Student: The target is a DUF3757 domain-containing protein from Pseudomonas, with this sequence: MRVLSTALLALFMSGTALAATCPEPKDIKEASTQSTEDGFSGYHYTSADGKWKGFAPNADDKGTKEVQLASLKFVNSQEGSTSTICRYTDAKGGGLSLSSKK

The starting antibody Fv, numbered sequentially along each chain, is: VH: QVQLVQSGAEVKKPGASVKVSCKASGYDFFLSYMNWVRQAPRQGLEWMGMIQVEYNVTRYAQKFKDRVTMTRDTSTSTVYMELSSLRSEDTAVYYCARPKSDNPDYDDDDYWGQGTLVTVSS VL: DIVMTQTPLSLSVTPGQPASISCRSSESLLDSNGYTVLYWYLHKPGQPPQLLIYLVSNRASGVPDRFSGSGSGTDFTLKISRVEAEDVGVYYCMQKVKFPRTFGGGTKVEIK

Where does it sit?

Tutor: Every structure and binding effect here is predicted, and none is measured. The site is mostly strands. Heavy-chain Tyr33, Met50 and Arg59 and light-chain Phe99 surround target Phe40, while light-chain Lys96 forms a salt bridge with target Asp38. The first two heavy-chain CDR loops also reach target Pro57, Ile85, Arg87 and Ser97.

Student: What is the predicted verdict on heavy-chain Asp102Asn: tighter, looser or the same binding?

Tutor: About the same, so the starting Fv remains the working design. Heavy-chain Asp102, in CDR-H3, lies near the like charge of target Asp38. Asparagine removes that pairing, rests against the target aspartate and hydrogen-bonds to it through its own backbone, yet brings no clear benefit.

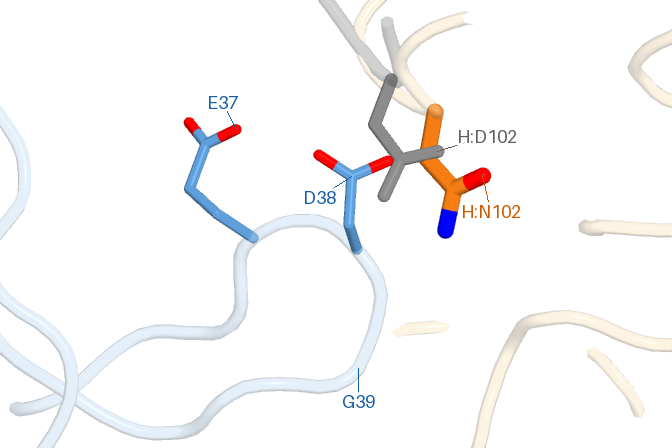
Heavy-chain Asp102Asn, with the old side chain gray, the new one orange, and target Glu37, Asp38 and Gly39 blue. These views use one predicted model apiece and draw its polar contacts as dashes; only those that persist from model to model count as bonds in the text.

Student: True or false: heavy-chain Glu54Gln is expected to favor binding.

Tutor: False; predicted binding hardly changes. This CDR-H2 residue loses its hydrogen bond to target Ser97 but still touches it. Heavy-chain Asn103 gains a bond to target Glu37, which may compensate.

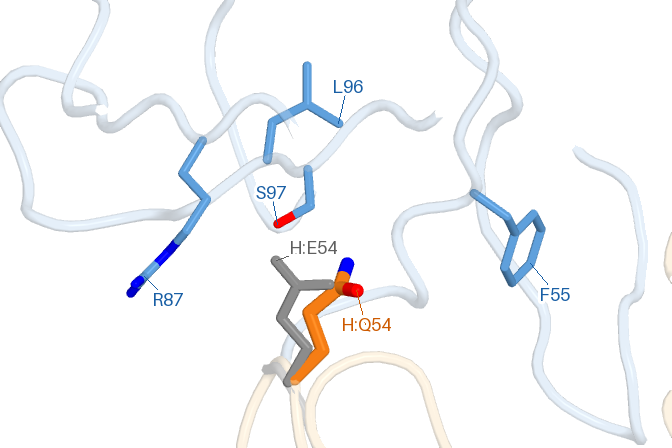
Heavy-chain Glu54Gln beside target Phe55, Arg87, Leu96 and Ser97.

Student: Is heavy-chain Asp102Ser predicted to strengthen or weaken binding?

Tutor: Neither. The serine and neighboring heavy-chain Ser101 hydrogen-bond to target Asp38, while heavy-chain Tyr55 loses a bond to the target backbone. With two neutral replacements making little difference, the like charge seems to cost little.

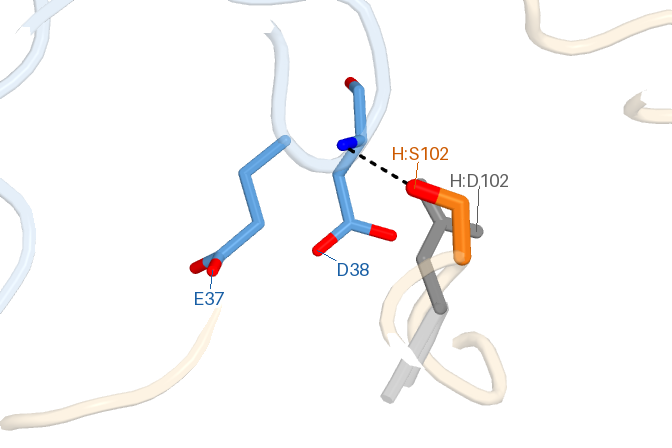
Heavy-chain Asp102Ser beside target Glu37 and Asp38.

Student: Tell me whether heavy-chain Tyr55Gly gains or loses predicted affinity.

Tutor: It loses a great deal. This CDR-H2 tyrosine lies against target Ala56, Pro57, Glu66, Gly95 and Leu96, and hydrogen-bonds to the backbone of target Phe55 and Ser97. Glycine has no side chain to cover that surface, and the candidate cannot be placed reliably, suggesting that the tyrosine is an anchor.

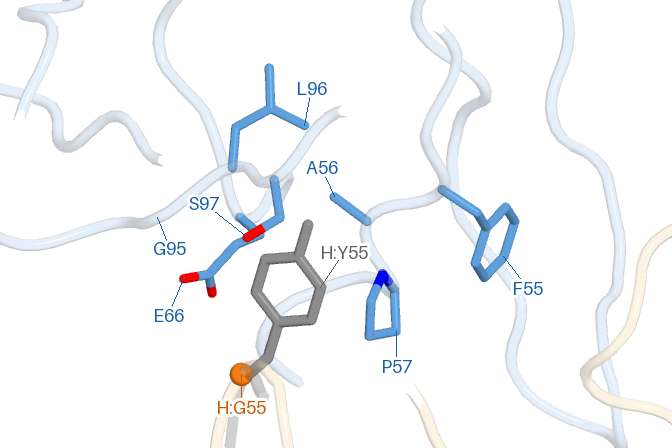
Heavy-chain Tyr55Gly laid onto the working design's pose, with target residues including Phe55, Pro57 and Ser97.

Student: Is modelled binding tighter, looser or the same with light-chain Ser32Ile?

Tutor: Tighter, and this becomes the working design. The CDR-L1 serine only grazes target Ser35 and Thr36, whereas isoleucine packs against both, probably because its larger, nonpolar side chain fills the gap. Elsewhere, heavy-chain Tyr106 meets target Glu37, the backbone of heavy-chain Tyr27 bonds to target Ser81, and heavy-chain Tyr55 switches its hydrogen bonding to target Gly95.

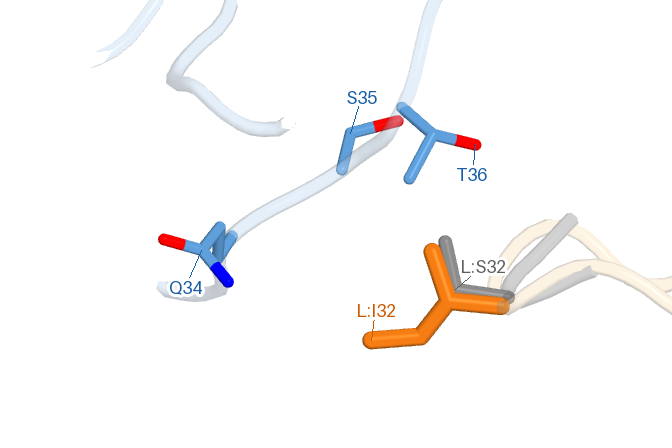
Light-chain Ser32Ile beside target Gln34, Ser35 and Thr36.

Student: True or false: relative to that design, light-chain Asp31Leu is predicted to favor binding.

Tutor: False; it is predicted to disfavor it strongly. The aspartate only brushes target Thr36, and leucine finds no lasting contact. However, neighboring light-chain Ile32 loses its packing against target Ser35 and Thr36, so the aspartate may help hold the loop in position.

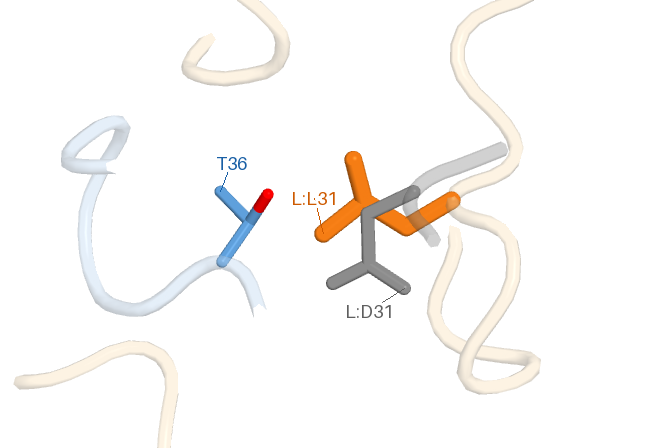
Light-chain Asp31Leu beside target Thr36.

Student: Should we expect heavy-chain Gly26Leu to strengthen or weaken binding?

Tutor: To weaken it. Either residue at this CDR-H1 position scarcely reaches target Ser81, but with leucine the pose shifts. Heavy-chain Tyr27 loses its bond to that serine, and heavy-chain Phe30 moves from target Arg87 to target Gln78 and Ile85. Glycine may permit a backbone shape that leucine resists.

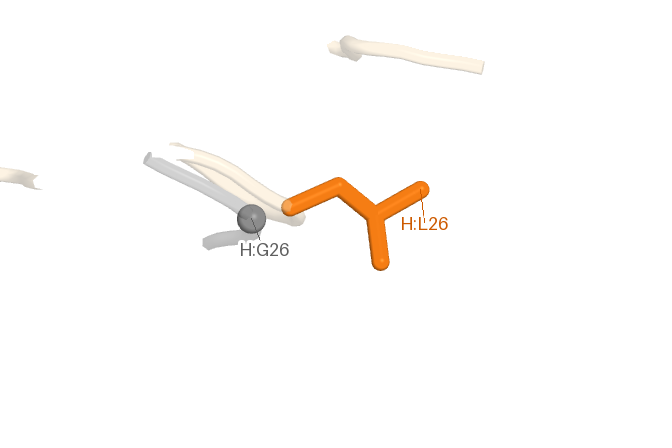
Heavy-chain Gly26Leu, with no target residue near enough to draw.

Student: Does heavy-chain Tyr55Met + Ser101Asn gain or lose computed affinity?

Tutor: It loses heavily. Beforehand, the tyrosine covers the patch around target Pro57 and Gly95, and the CDR-H3 serine skims target Asp38. Afterward, there is no trustworthy pose. Losing the ring and hydroxyl is a plausible cause, given the glycine candidate, but these two mutations are not tested separately.

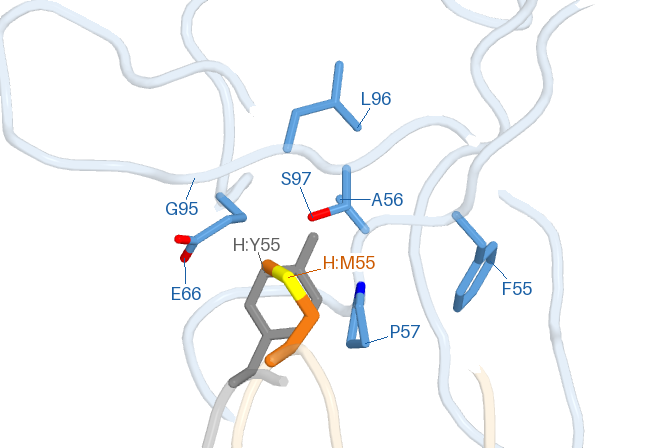
Heavy-chain Tyr55Met with target residues including Ala56, Pro57, Glu66 and Gly95.

Student: Give a predicted verdict on light-chain Asn33Asp + Phe99Leu: tighter, looser or the same?

Tutor: Far looser. The CDR-L1 asparagine hydrogen-bonds to target Ser35 and the backbone of target Thr36, while aspartate, whose side chain normally cannot donate such bonds, hardly touches either. In CDR-L3, leucine keeps the phenylalanine's contact with target Gly39 but loses target Phe40. Either loss could matter.

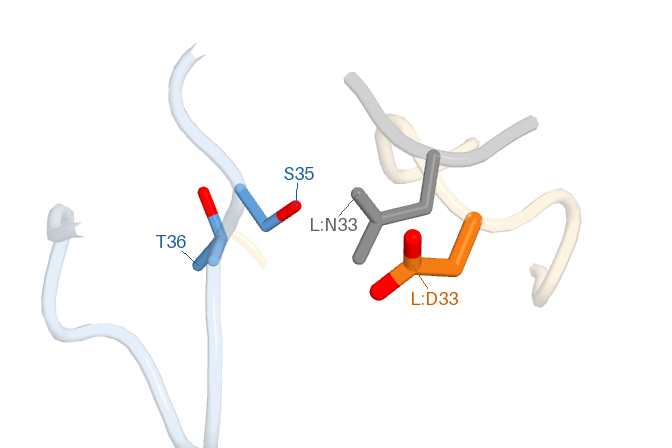
Light-chain Asn33Asp beside target Ser35 and Thr36.

Student: True or false: light-chain Asn33Gln would favor binding in the model.

Tutor: False; modelled binding weakens. Glutamine keeps the bond to the backbone of target Thr36 but drops the one to target Ser35, and light-chain Ile32 slips off that threonine. The longer amide seems to fit less well.

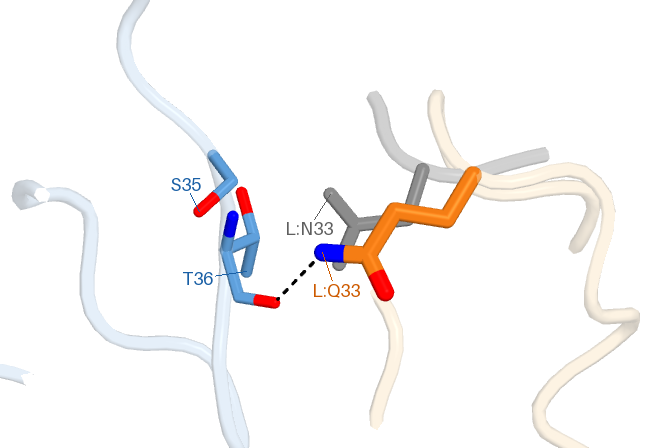
Light-chain Asn33Gln beside target Ser35 and Thr36.

Student: Is heavy-chain Phe30Pro + Asn103Arg predicted to strengthen or weaken binding?

Tutor: To strengthen it, and both mutations join the working design. In CDR-H1, phenylalanine leans on target Arg87, whereas proline meets the nonpolar target Ile85. In CDR-H3, asparagine barely reaches target Glu37 and His44, whereas arginine packs against both and hydrogen-bonds to the histidine. A long, positive side chain plausibly suits this acidic stretch, though neither mutation can take the credit alone.

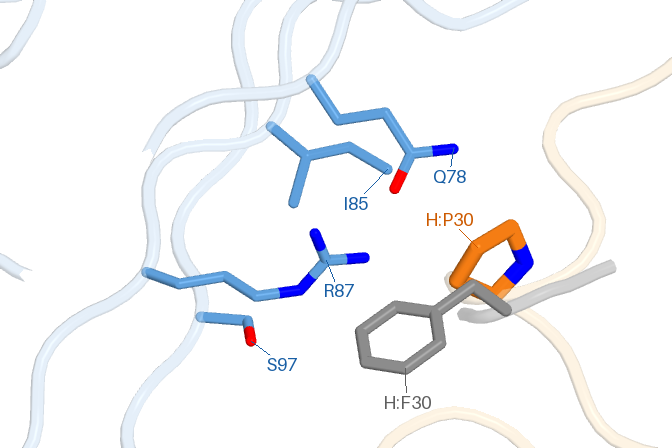
Heavy-chain Phe30Pro beside target Gln78, Ile85, Arg87 and Ser97.

Student: Tell me whether light-chain Arg101Phe gains or loses predicted affinity.

Tutor: It gains, and the mutation is carried forward. The CDR-L3 arginine touches target Asp38 and bonds to its backbone. Phenylalanine gives up that bond but lies against both target Asp38 and Gly39, and heavy-chain Gln52 now meets target Phe40. A flat ring may suit the backbone that a glycine leaves exposed.

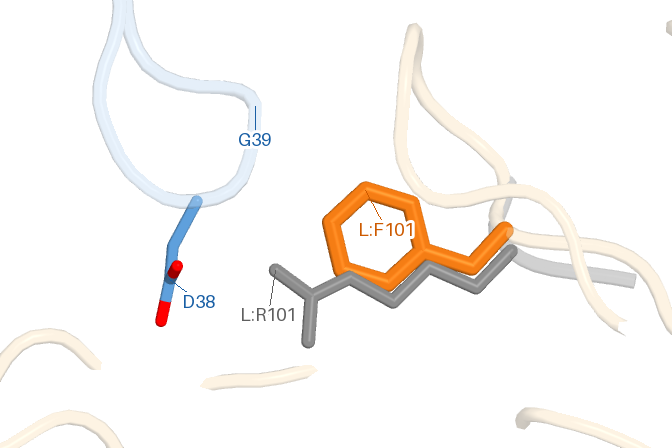
Light-chain Arg101Phe beside target Asp38 and Gly39.

Student: Is computed binding tighter, looser or the same with heavy-chain Gln52Ile?

Tutor: Tighter, so the working design takes it on. The CDR-H2 glutamine contacts target Phe40, while isoleucine reaches target Pro57 as well. Both are nonpolar, which probably favors a hydrocarbon over an amide. Heavy-chain Tyr55 also regains its bond to the backbone of target Phe55, although heavy-chain Tyr33 leaves target Phe40.

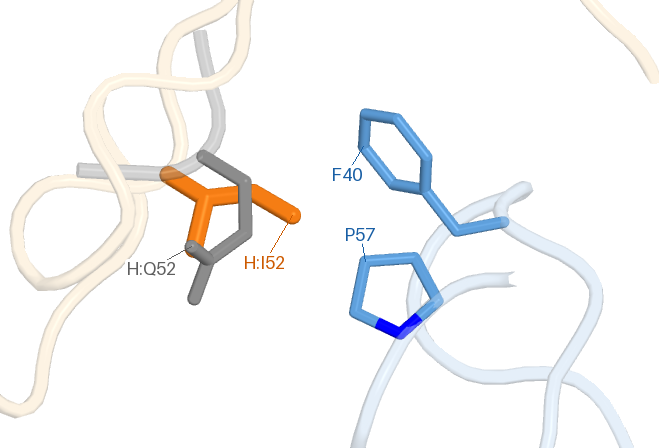
Heavy-chain Gln52Ile beside target Phe40 and Pro57.

Student: True or false: light-chain Phe99Tyr is expected to favor binding.

Tutor: False; expected binding is much weaker. Tyrosine adds hydrogen bonds to the backbone of target Gly39 and Phe40 but loses the packing against the latter. The earlier candidate with leucine here loses that packing too, which suggests it is worth more than the added bonds.

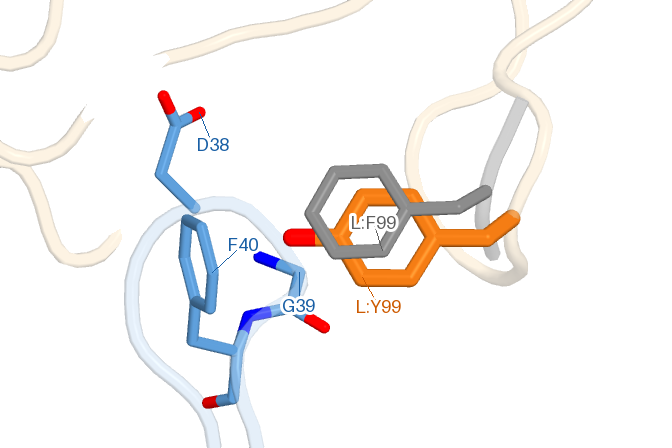
Light-chain Phe99Tyr beside target Asp38, Gly39 and Phe40.

Student: Is heavy-chain Pro99Leu predicted to strengthen or weaken binding?

Tutor: Neither; it stays about the same, and the working design keeps proline. This CDR-H3 residue has only a glancing contact with target Asp38, and leucine has no stable one, so little appears to be at stake.

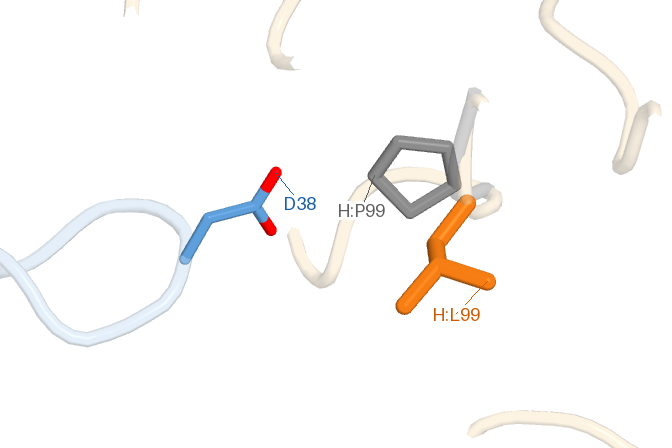
Heavy-chain Pro99Leu beside target Asp38.

Student: Does heavy-chain Asp28Asn + Ser101His gain or lose modelled affinity?

Tutor: It loses a lot. The CDR-H1 aspartate sits against target Gly80 and hydrogen-bonds along target Ser81, Thr82 and Ser83, where backbone amides and hydroxyls can suit a carboxylate. Asparagine keeps the backbone bond to target Ser83 but otherwise turns to target Gln78 and Ile85. Histidine presses on target Glu37, where serine only grazes target Asp38. The disrupted network is a likely cause, but the histidine may contribute.

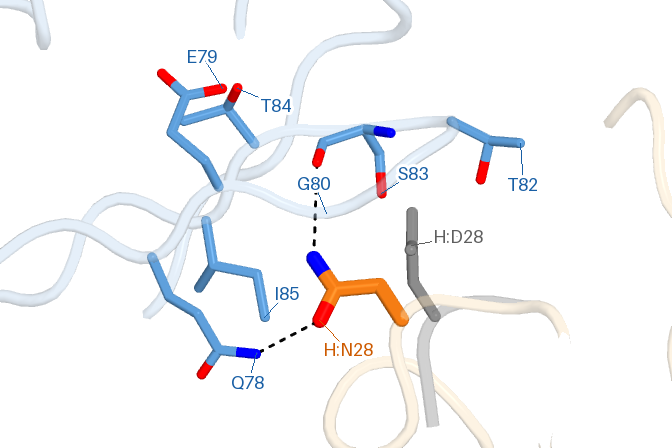
Heavy-chain Asp28Asn with target residues including Gln78, Gly80, Thr82, Ser83 and Ile85.

Student: What is the predicted verdict on heavy-chain Arg59Ile: tighter, looser or the same?

Tutor: Far looser. The CDR-H2 arginine rests against target Phe40, and with isoleucine no dependable pose emerges. A shorter, branched side chain may not reach the ring, though that contact alone does not explain so large a drop.

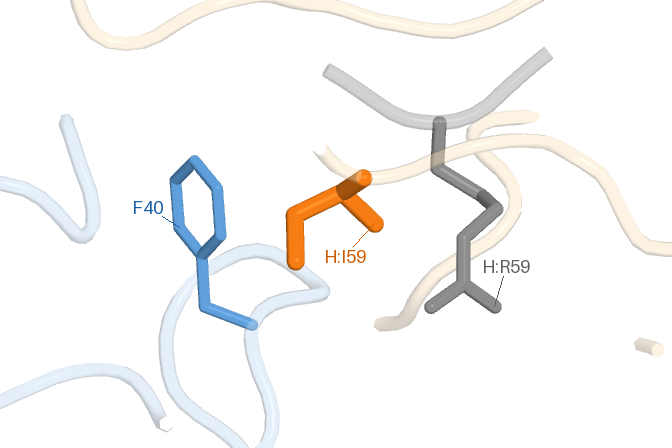
Heavy-chain Arg59Ile beside target Phe40.

Student: Which candidate ranks best overall?

Tutor: The one carrying heavy-chain Phe30Pro + Gln52Ile + Asn103Arg and light-chain Ser32Ile + Arg101Phe. It is predicted to bind far better than the start, with a confidently modelled interface. Its sequence is: VH: QVQLVQSGAEVKKPGASVKVSCKASGYDFPLSYMNWVRQAPRQGLEWMGMIIVEYNVTRYAQKFKDRVTMTRDTSTSTVYMELSSLRSEDTAVYYCARPKSDRPDYDDDDYWGQGTLVTVSS VL: DIVMTQTPLSLSVTPGQPASISCRSSESLLDINGYTVLYWYLHKPGQPPQLLIYLVSNRASGVPDRFSGSGSGTDFTLKISRVEAEDVGVYYCMQKVKFPFTFGGGTKVEIK

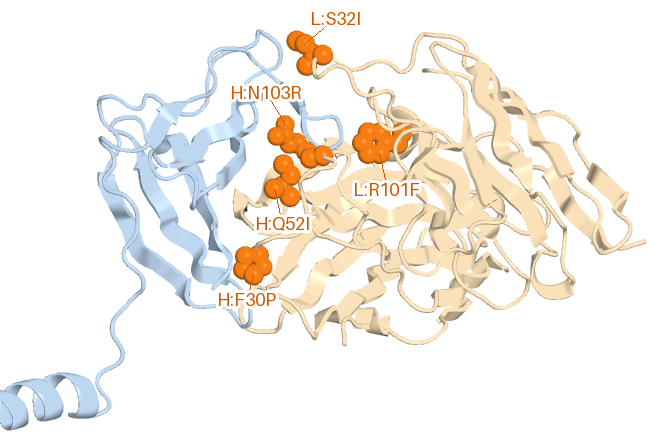
The whole final complex, with the target pale blue, the binder pale orange, and side chains that differ from the start as orange spheres.

Student: So what does this target want from a binder?

Tutor: The predictions favor close, largely nonpolar packing: light-chain Ile32 against target Ser35 and Thr36, light-chain Phe99 and Phe101 along target Asp38 to Phe40, and heavy-chain Ile52 against target Phe40 and Pro57. They favor keeping the aromatic heavy-chain Tyr55 and the long heavy-chain Arg59, and taking heavy-chain Pro30 and Arg103 as a pair.

For hydrogen bonding, they favor short polar side chains: light-chain Asn33 by target Thr36, and probably heavy-chain Asp28 by target Ser81 to Ser83. Neutralizing heavy-chain Glu54 or Asp102 offers little.

They disfavor leucine in place of heavy-chain Gly26 or light-chain Asp31, which may shape their loops despite scant target contact, and they disfavor trading light-chain Phe99's packing against target Phe40 for extra hydrogen bonds.